Walking through a nanobody interface on a RelE family toxin

The target is a toxin of the RelE family from a type II toxin-antitoxin system, found in Planococcaceae, and the sequence used here may be one domain of it. Many toxins of this family cut messenger RNA until a partner antitoxin restrains them. The chain reads: MLKILLDKQPRKFLQKQEKSVQLRIYNALQGLKEIPPVGDIRKMQGRQDSYRLRVGTYRAIYTIDYVSETVHILTIDNRGSIY

The binder is a nanobody of 126 residues, a single antibody domain that reaches its target mainly through three loops, CDR1, CDR2 and CDR3. Residues are numbered sequentially along each chain, not by an antibody scheme. The starting sequence, which served as the first template, was: QVQLQESGGGLVAAGGSLRLSCAASGNVDSIFTVGWYRQAPGKERELVASINFLGFKNYADSVKGRFTISRDNAKNTVYLAMASLKPEDTAVYYCAASLYPPSPREARRPSSYNYWGQGTQVTVSS

This is the structural model for those sequences.
Amino acid sequence: MLKILLDKQPRKFLQKQEKSVQLRIYNALQGLKEIPPVGDIRKMQGRQDSYRLRVGTYRAIYTIDYVSETVHILTIDNRGSIY
Amino acid sequence: QVQLQESGGGLVAAGGSLRLSCAASGNVDSIFTVGWYRQAPGKERELVASINFLGFKNYADSVKGRFTISRDNAKNTVYLAMASLKPEDTAVYYCAASLYPPSPREARRPSSYNYWGQGTQVTVSS
């Protein structure tokens, strides 16, 4: 099972959110520990081993390092839904 | 690397209170969760309480309402305030740190924690 590490921006982003948003994103990140990962995931164009996880209006950009068995969460932001 | 130092243990009468401290040093910004474990003689190490960097707290059923975990980010210290102590709370208490977000089930497993303190004895006399 992979491990998750949060970079500085994702940590600060989560600290600013309401508790319900924190829980939603935290729970969604648990799916990234699986092989294959579980969630609303797309591979990023032009980037080796870079992916996007969507959680409602939020998105997390991450990379996977299979040698260290680590999922690095690089950014989390809130990009409003377009309906 | 993270180093953890517990303090605040000792002898206390039943019904009394103690506050344990877990001071973290080294690469402390990498810590996701800090947990307090205890191990009584002849028993397995059990999770008492945990707090993550977002402030979410979990407690063992046996200590809910009596123990409070808290965090002082300026001092990189996690506290366990223990009130209404009972003889069955007698144990060595260990602080542990995890570098990744464990699920609630994973947080109960000692293997989910990367760093451990050396422990502090708490003895509750009847």

Nothing here was measured at the bench: the structures were modelled, and each effect was called from a structure prediction model's score for the interface.

The site on the target combines a helical surface with the edge of a strand. The helical residues run from Arg11 to Lys33 and include Leu14, Gln15, Lys19, Gln22, Leu23, Tyr26, Leu29 and Gln30. The strand supplies Lys3, Ile4, Leu5 and Leu6, with Met1 and Leu2 in a loop beside it. It is therefore an oily surface bordered by polar and positively charged side chains.

In the starting model, CDR1 placed Phe32 against Leu6 and Tyr26 of the target, while the backbone of Ser30 and Ile31 hydrogen-bonded to Arg11. CDR2 contributed Phe53, near Leu6, Arg11 and Gln15; Leu54, near Leu14, Gln15 and Gln22; and Phe56, near Lys19, Gln22 and Leu23. In CDR3, Tyr100 lay on Lys3 and Pro101 on Ile4 and Tyr26. The backbones of Pro101 and Pro102 hydrogen-bonded to Lys33 and Tyr26, and Glu106 formed a salt bridge with Lys33.

The first mutant carried Phe56Met, in CDR2. Binding-wise, it was predicted to be essentially unchanged, so the template stayed as it was. Phe56 had covered Lys19, Gln22 and Leu23 of the target. Met56 kept Gln22 and Leu23 and exchanged Lys19 for Tyr26. Methionine is also long and largely nonpolar, which probably explains why it could stand in for the ring.

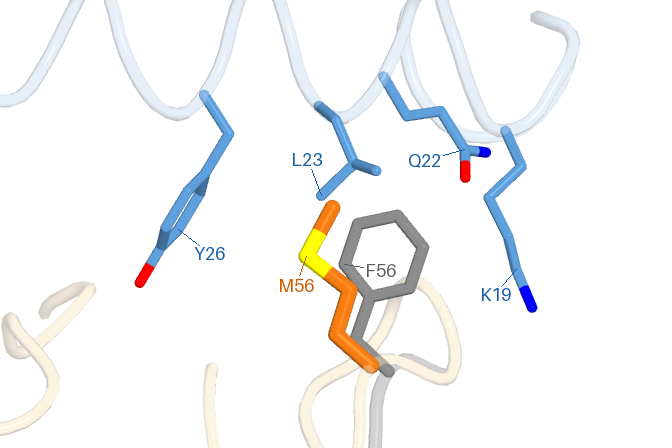
Close-up of Phe56Met, with the old side chain in gray, the new one in orange and target residues Lys19, Gln22, Leu23 and Tyr26 in blue. Only one of the repeated predictions is pictured each time, with dashes for its possible hydrogen bonds; a bond that most other predictions lack is treated as absent in the text.

Next came Pro101Leu, in CDR3. Under this mutation, interaction with the target was predicted to be strongly favoured, and the mutant became the new template. Pro101 had touched Ile4 and Tyr26, with a backbone hydrogen bond to Lys33. Leu101 kept all of that and added a hydrogen bond between its own backbone and that of Ile4 on the target strand. The extra backbone bond, which the proline version lacked, is a likely reason for the gain. Nearby, Phe32 moved from Tyr26 towards Arg11, and Pro104 came to rest on Tyr26.

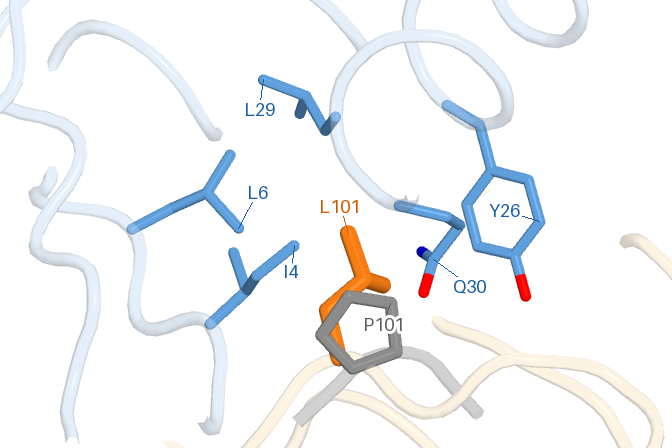
Close-up of Pro101Leu, with target residues Ile4, Leu6, Tyr26, Leu29 and Gln30.

Tyr100Glu followed, one position earlier in CDR3. This mutant was predicted likely to bind the target less avidly than the template, which was retained. Tyr100 had lain against Lys3 and Leu5, and Glu100 still touched both. A negative charge beside Lys3 might look attractive, but the model showed no salt bridge there. The contacts at this position do not account for the loss.

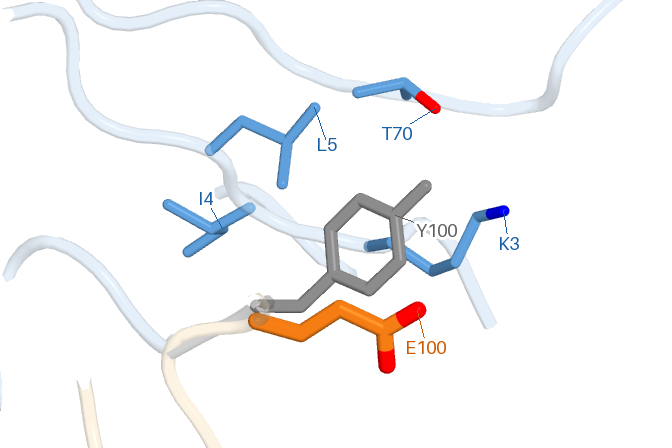
Close-up of Tyr100Glu, with target residues Lys3, Ile4, Leu5 and Thr70.

The next mutant combined two neighbouring CDR1 mutations, Asp29Leu and Ser30His. With both introduced, the predicted affinity of the binder for the target fell, and the template was kept. Residue 29 hydrogen-bonded to Arg11 through its backbone before and after, and residue 30 only grazed Arg11 in either form. What did change was charge: Asp29 is negative and Arg11 positive, so losing the acid may have cost some attraction. The two mutations were not separated, so neither can be blamed alone.

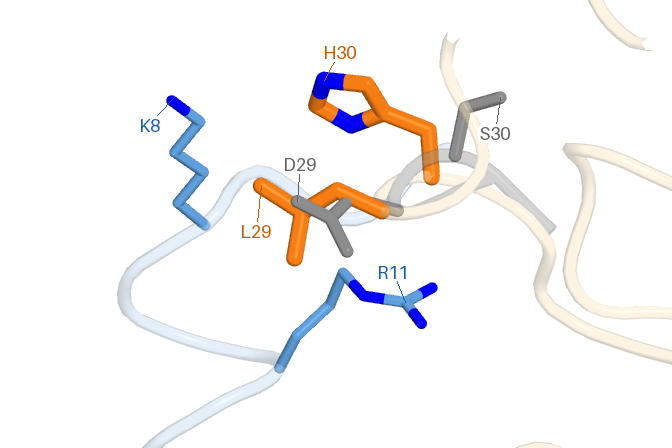
Close-up of Asp29Leu and Ser30His, with target residues Lys8 and Arg11.

Ser103Leu changed a small polar residue in CDR3 to a larger oily one. Our model suggested that this mutation hinders recognition of the target, and the template stood. Ser103 had made only slight contact with Tyr26, Gln30 and Lys33, whereas Leu103 rested firmly on Met1, Gln30 and Lys33. The backbone of Pro102 also gained a hydrogen bond to Gln30, while Pro104 left Tyr26. More contact did not mean a better prediction here. One possible reason is that Gln30 and Lys33 are polar partners for an oily side chain.

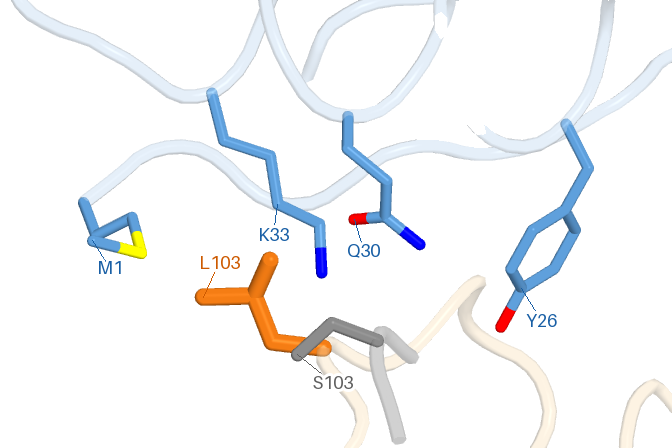
Close-up of Ser103Leu, with target residues Met1, Tyr26, Gln30 and Lys33.

Another double mutant paired Phe32Trp in CDR1 with Leu101Phe in CDR3. If both were made, binding of this binder to the target would probably be severely compromised, so neither was carried forward. Phe32 had touched Leu5, Leu6 and Arg11; Trp32 touched Leu6 and Tyr26. Phe101 kept every contact of Leu101, including the backbone bond to Ile4, and added Leu29. Since little was lost on paper, the contacts explain the drop poorly. Both new side chains are bulkier, and crowding is a plausible cause, though the model cannot say at which position.

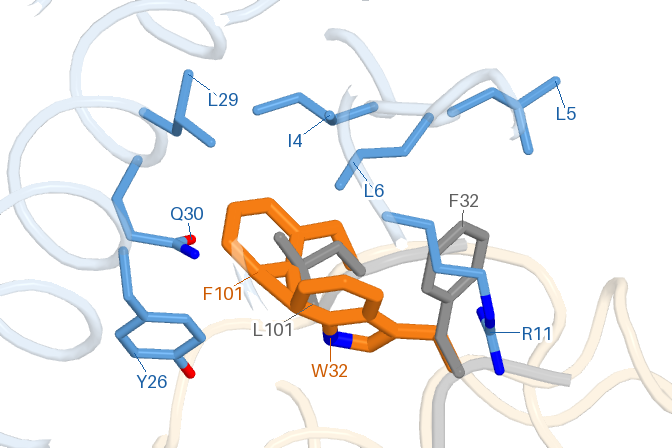
Close-up of Phe32Trp and Leu101Phe, with target residues Ile4, Leu5, Leu6, Arg11, Tyr26, Leu29 and Gln30.

Pro102Tyr came next, in CDR3. Binding-wise, the mutant was predicted to be about level with the template, which did not change. Residue 102 met the target through a backbone hydrogen bond to Tyr26, and it did so with either side chain. That probably explains the tolerance, since the bond does not depend on the side chain itself. Small shifts occurred elsewhere, with Phe32 moving from Arg11 to Tyr26 and Leu101 reaching Leu29.

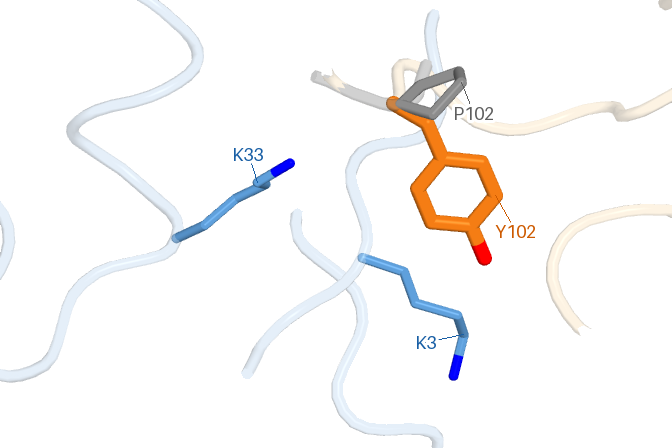
Close-up of Pro102Tyr, with target residues Lys3 and Lys33.

Tyr100Gln returned to the position beside Lys3. Under this mutation, interaction with the target was predicted to be disfavoured, and the template was retained. Tyr100 had touched Lys3 and Leu5, while Gln100 kept only Lys3. Glutamine is polar and has no ring to lay against a leucine, which may be part of the reason. Yet Glu100 had kept Leu5 and was also predicted to be worse, so that contact cannot be the whole story.

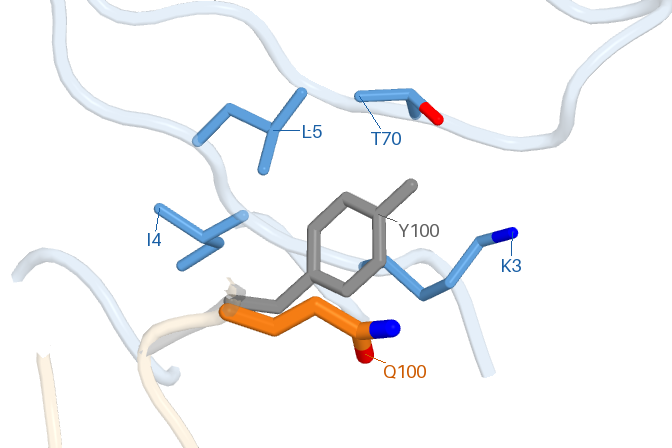
Close-up of Tyr100Gln, with target residues Lys3, Ile4, Leu5 and Thr70.

Asn52Gln lengthened a polar side chain in CDR2 without changing its chemical type. The mutant was predicted likely to bind the target less avidly than the template, and was not carried forward. Asn52 had only skimmed Tyr26, and Gln52 made fuller contact with it. The change in contacts points the wrong way to explain the result, which is best left open.

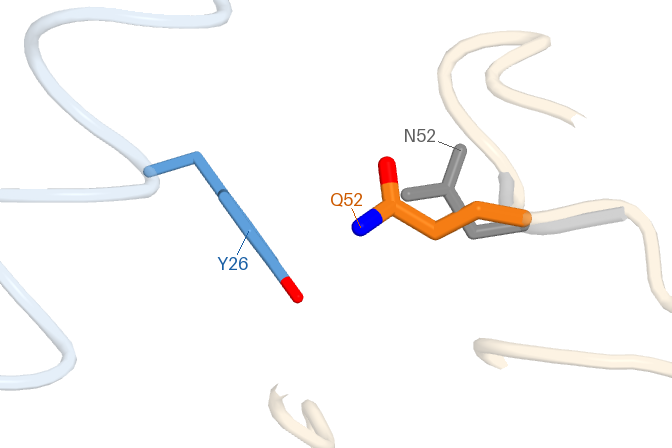
Close-up of Asn52Gln, with target residue Tyr26.

Tyr100Asn put another polar side chain beside Lys3. With it introduced, the predicted affinity of the binder for the target held steady, and the template stayed in place. Asn100 touched Lys3 but not Leu5, the same local pattern as Gln100, and Ser103 gained contact with Gln30. Asparagine is shorter than glutamine, but the contacts do not show why one was tolerated and the other was not. Tyrosine is evidently not indispensable here.

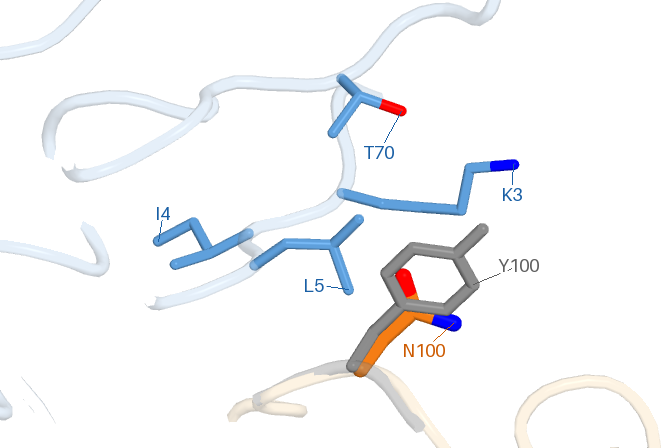
Close-up of Tyr100Asn, with target residues Lys3, Ile4, Leu5 and Thr70.

Phe56Arg placed a positive charge in CDR2. Our model suggested that this mutation hinders recognition of the target, so the template was kept. Phe56 had rested on Gln22 and Leu23, while Arg56 merely brushed Leu23. A charged side chain is a poor partner for a leucine, and Lys19 nearby is also positive, so both polarity and repulsion may have contributed.

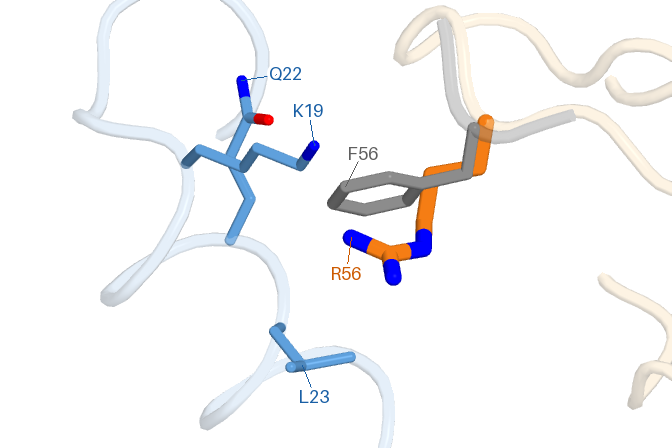
Close-up of Phe56Arg, with target residues Lys19, Gln22 and Leu23.

Phe32Leu replaced the CDR1 ring with a smaller oily side chain. If this mutation were made, binding of the binder to the target would probably be improved, and the mutant became the new template. Phe32 had touched Leu5, Leu6 and Arg11; Leu32 kept Leu6 and Arg11. Elsewhere, Phe56 gained Tyr26, and the backbone hydrogen bond of Leu101 moved from Lys33 to Gln30. The likely reading is that a modest nonpolar side chain is enough at position 32, although the contacts alone would not have foretold a gain.

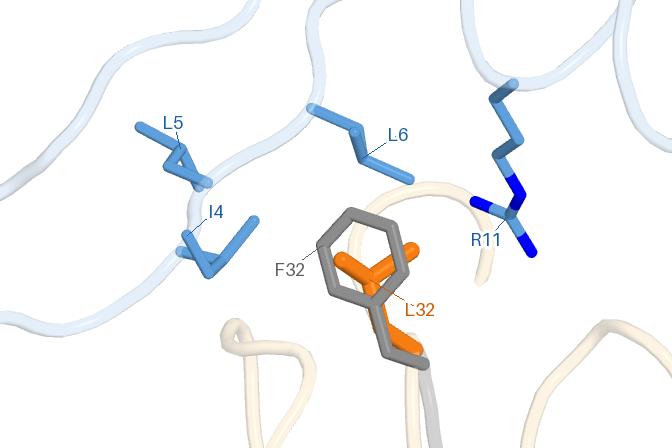
Close-up of Phe32Leu, with target residues Ile4, Leu5, Leu6 and Arg11.

Phe53Gln altered the central aromatic residue of CDR2. Binding-wise, the mutant was predicted to be badly impaired, and the template was unchanged. Phe53 had covered Leu6, Arg11 and Gln15. Gln53 gave up that packing for a single hydrogen bond to Gln15, and neighbouring Leu54 shifted from Gln15 to Tyr26. One polar bond probably did not repay the loss of a broad nonpolar surface next to Leu6.

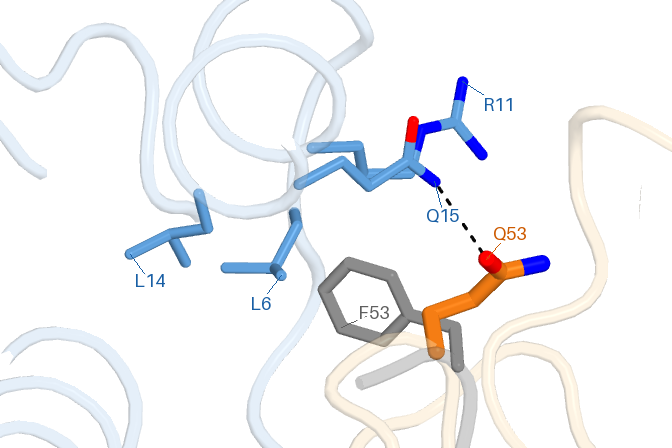
Close-up of Phe53Gln, with target residues Leu6, Arg11, Leu14 and Gln15.

Phe56Val shortened the oily side chain at the other end of CDR2. Under this mutation, interaction with the target was predicted to be strongly disfavoured, and the template was retained. Phe56 had by now spread over Lys19, Gln22, Leu23 and Tyr26, whereas Val56 just reached Leu23. The backbone bond from Leu101 to Gln30 was also lost. Valine is nonpolar but small, so the likely problem is reach rather than polarity.

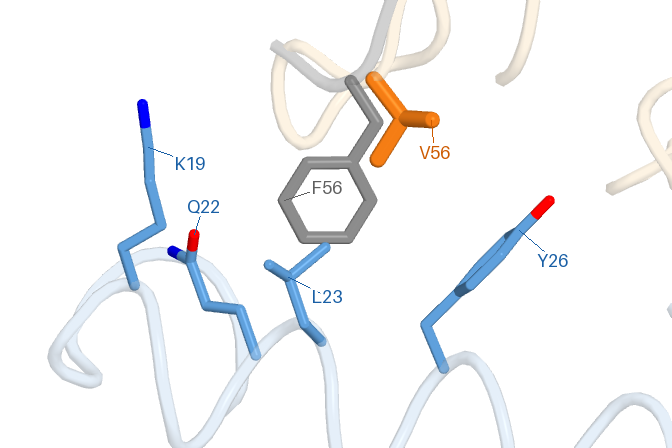
Close-up of Phe56Val, with target residues Lys19, Gln22, Leu23 and Tyr26.

Tyr100Asp brought a short acid to the position by Lys3. This mutant was predicted likely to bind the target less avidly than the template, which remained in use. Tyr100 had touched Lys3, Ile4 and Leu5; Asp100 kept Lys3 and Ile4. As with Glu100, the negative charge formed no salt bridge with Lys3 in the model, so opposite charges nearby brought no visible benefit.

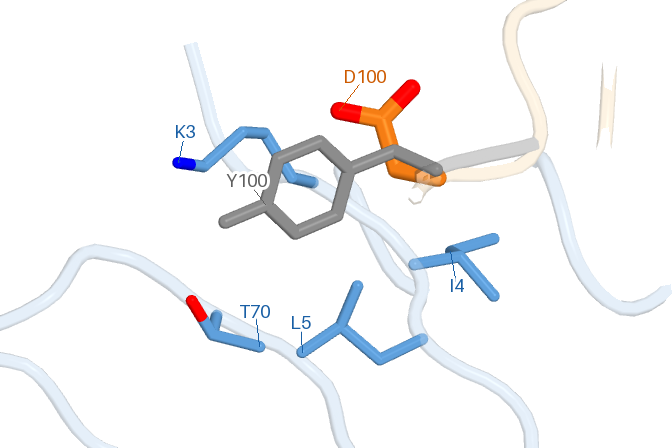
Close-up of Tyr100Asp, with target residues Lys3, Ile4, Leu5 and Thr70.

Leu101Pro restored the original CDR3 residue, now alongside Leu32. With it introduced, the predicted affinity of the binder for the target fell sharply, and Leu101 was kept. Pro101 still touched Ile4 and Tyr26, added Leu6, and its backbone hydrogen-bonded to both Gln30 and Lys33. What vanished was the backbone-to-backbone bond with Ile4. That again suggests this link to the strand matters, although Phe56 and Tyr100 also lost contacts, with Tyr26 and Ile4 respectively.

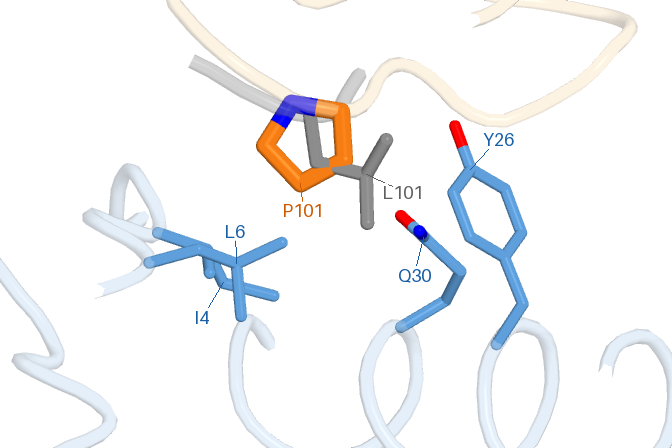
Close-up of Leu101Pro, with target residues Ile4, Leu6, Tyr26 and Gln30.

A further double mutant joined Ser30Arg in CDR1 with Pro102Leu in CDR3. Our model suggested that the pair enhances recognition of the target, and both mutations entered the template. The listed contacts hardly moved: residue 30 still grazed Arg11, and residue 102 still hydrogen-bonded to Tyr26 through its backbone. The contacts therefore do not explain the gain, and the two mutations were never tested apart. An arginine beside Arg11 would not be expected to help through charge.

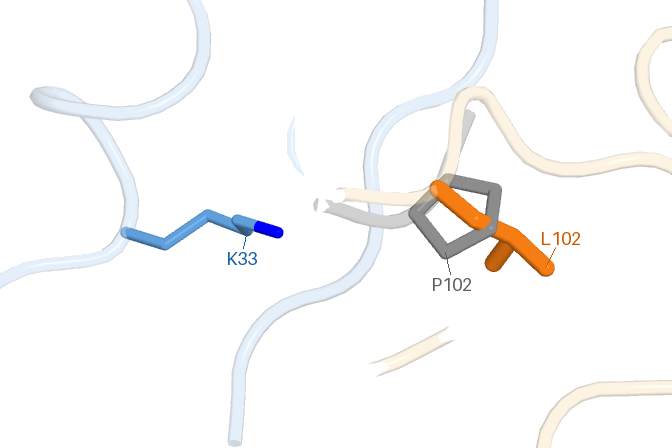
Close-up of Pro102Leu, with target residue Lys33.

Phe53Asp and Phe56Leu then changed both CDR2 rings together. If both were made, binding of this binder to the target would probably be compromised, and the template was left alone. Phe53 had covered Leu6, Arg11, Leu14 and Gln15; Asp53 formed a salt bridge with Arg11 and a hydrogen bond to Gln15, but lost both leucines. Leu56 kept Tyr26 and lost Gln22 and Leu23. Tyr100 gained a hydrogen bond to Thr70. The new polar bonds probably did not offset the lost nonpolar contact, though the share owed to each mutation is unknown.

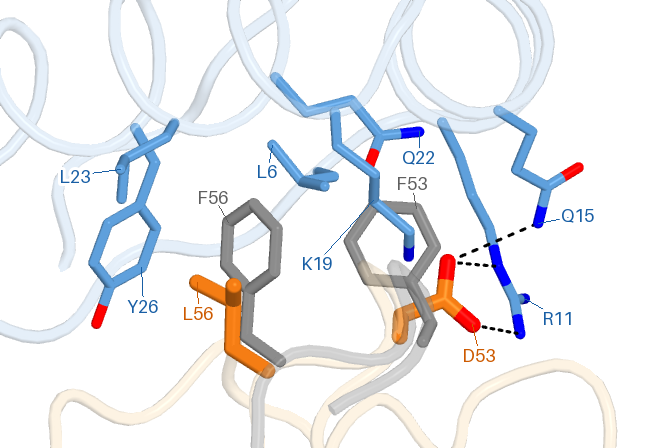
Close-up of Phe53Asp and Phe56Leu, with target residues Leu6, Arg11, Gln15, Lys19, Gln22, Leu23 and Tyr26.

The best design overall was thus the template carrying Ser30Arg, Phe32Leu, Pro101Leu and Pro102Leu, predicted to be far better than the starting nanobody. Its sequence is: QVQLQESGGGLVAAGGSLRLSCAASGNVDRILTVGWYRQAPGKERELVASINFLGFKNYADSVKGRFTISRDNAKNTVYLAMASLKPEDTAVYYCAASLYLLSPREARRPSSYNYWGQGTQVTVSS

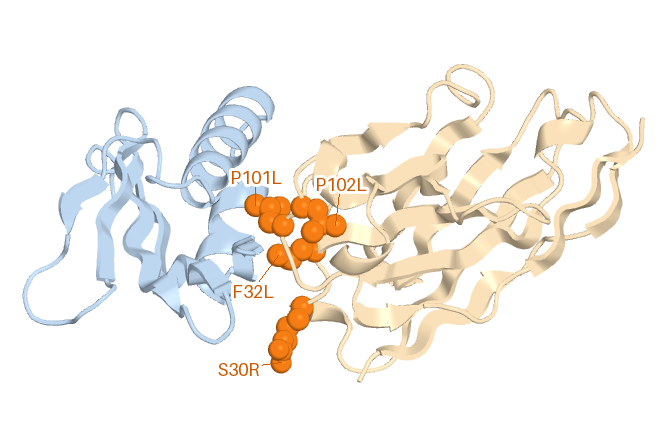
The whole final complex, with the target in pale blue, the binder in pale orange and the side chains that differ from the start as orange spheres.

Taken together, the predictions favor a binder that covers the oily helical surface and also bonds to the edge of the strand. Position 101 carries much of this. Leucine there touches Ile4 and Tyr26 and allows the backbone bond to Ile4, and proline was far worse in both backgrounds. Phenylalanine was seen only beside Trp32, so its own effect is unknown.

In CDR2, position 53 favors a phenylalanine over Leu6, Arg11, Leu14 and Gln15. Glutamine was much worse there, and aspartate was worse in a pair. Position 56 wants a long nonpolar side chain over Gln22, Leu23 and Tyr26: phenylalanine or methionine served, while valine and arginine did not, and leucine was tried only with Asp53. Leu54 lies between them and was never varied.

Position 32 favors leucine over phenylalanine, with tryptophan doubtful because it was tested only in a pair. At position 100, tyrosine or asparagine is preferred to glutamine, glutamate or aspartate, for reasons the contacts leave unclear. Position 102 works through its backbone and tolerates different side chains; leucine there is a reasonable choice, but its gain is shared with Arg30. Glu106, never varied, supplies a salt bridge to Lys33 that seems sensible to keep.

What the predictions advise against is giving up nonpolar cover in CDR2 for a polar bond or two, placing an acid at position 100 in the hope of pairing with Lys3, or assuming that extra contacts mean tighter binding. Leu103 and Gln52 both gained contact and were still predicted to be worse.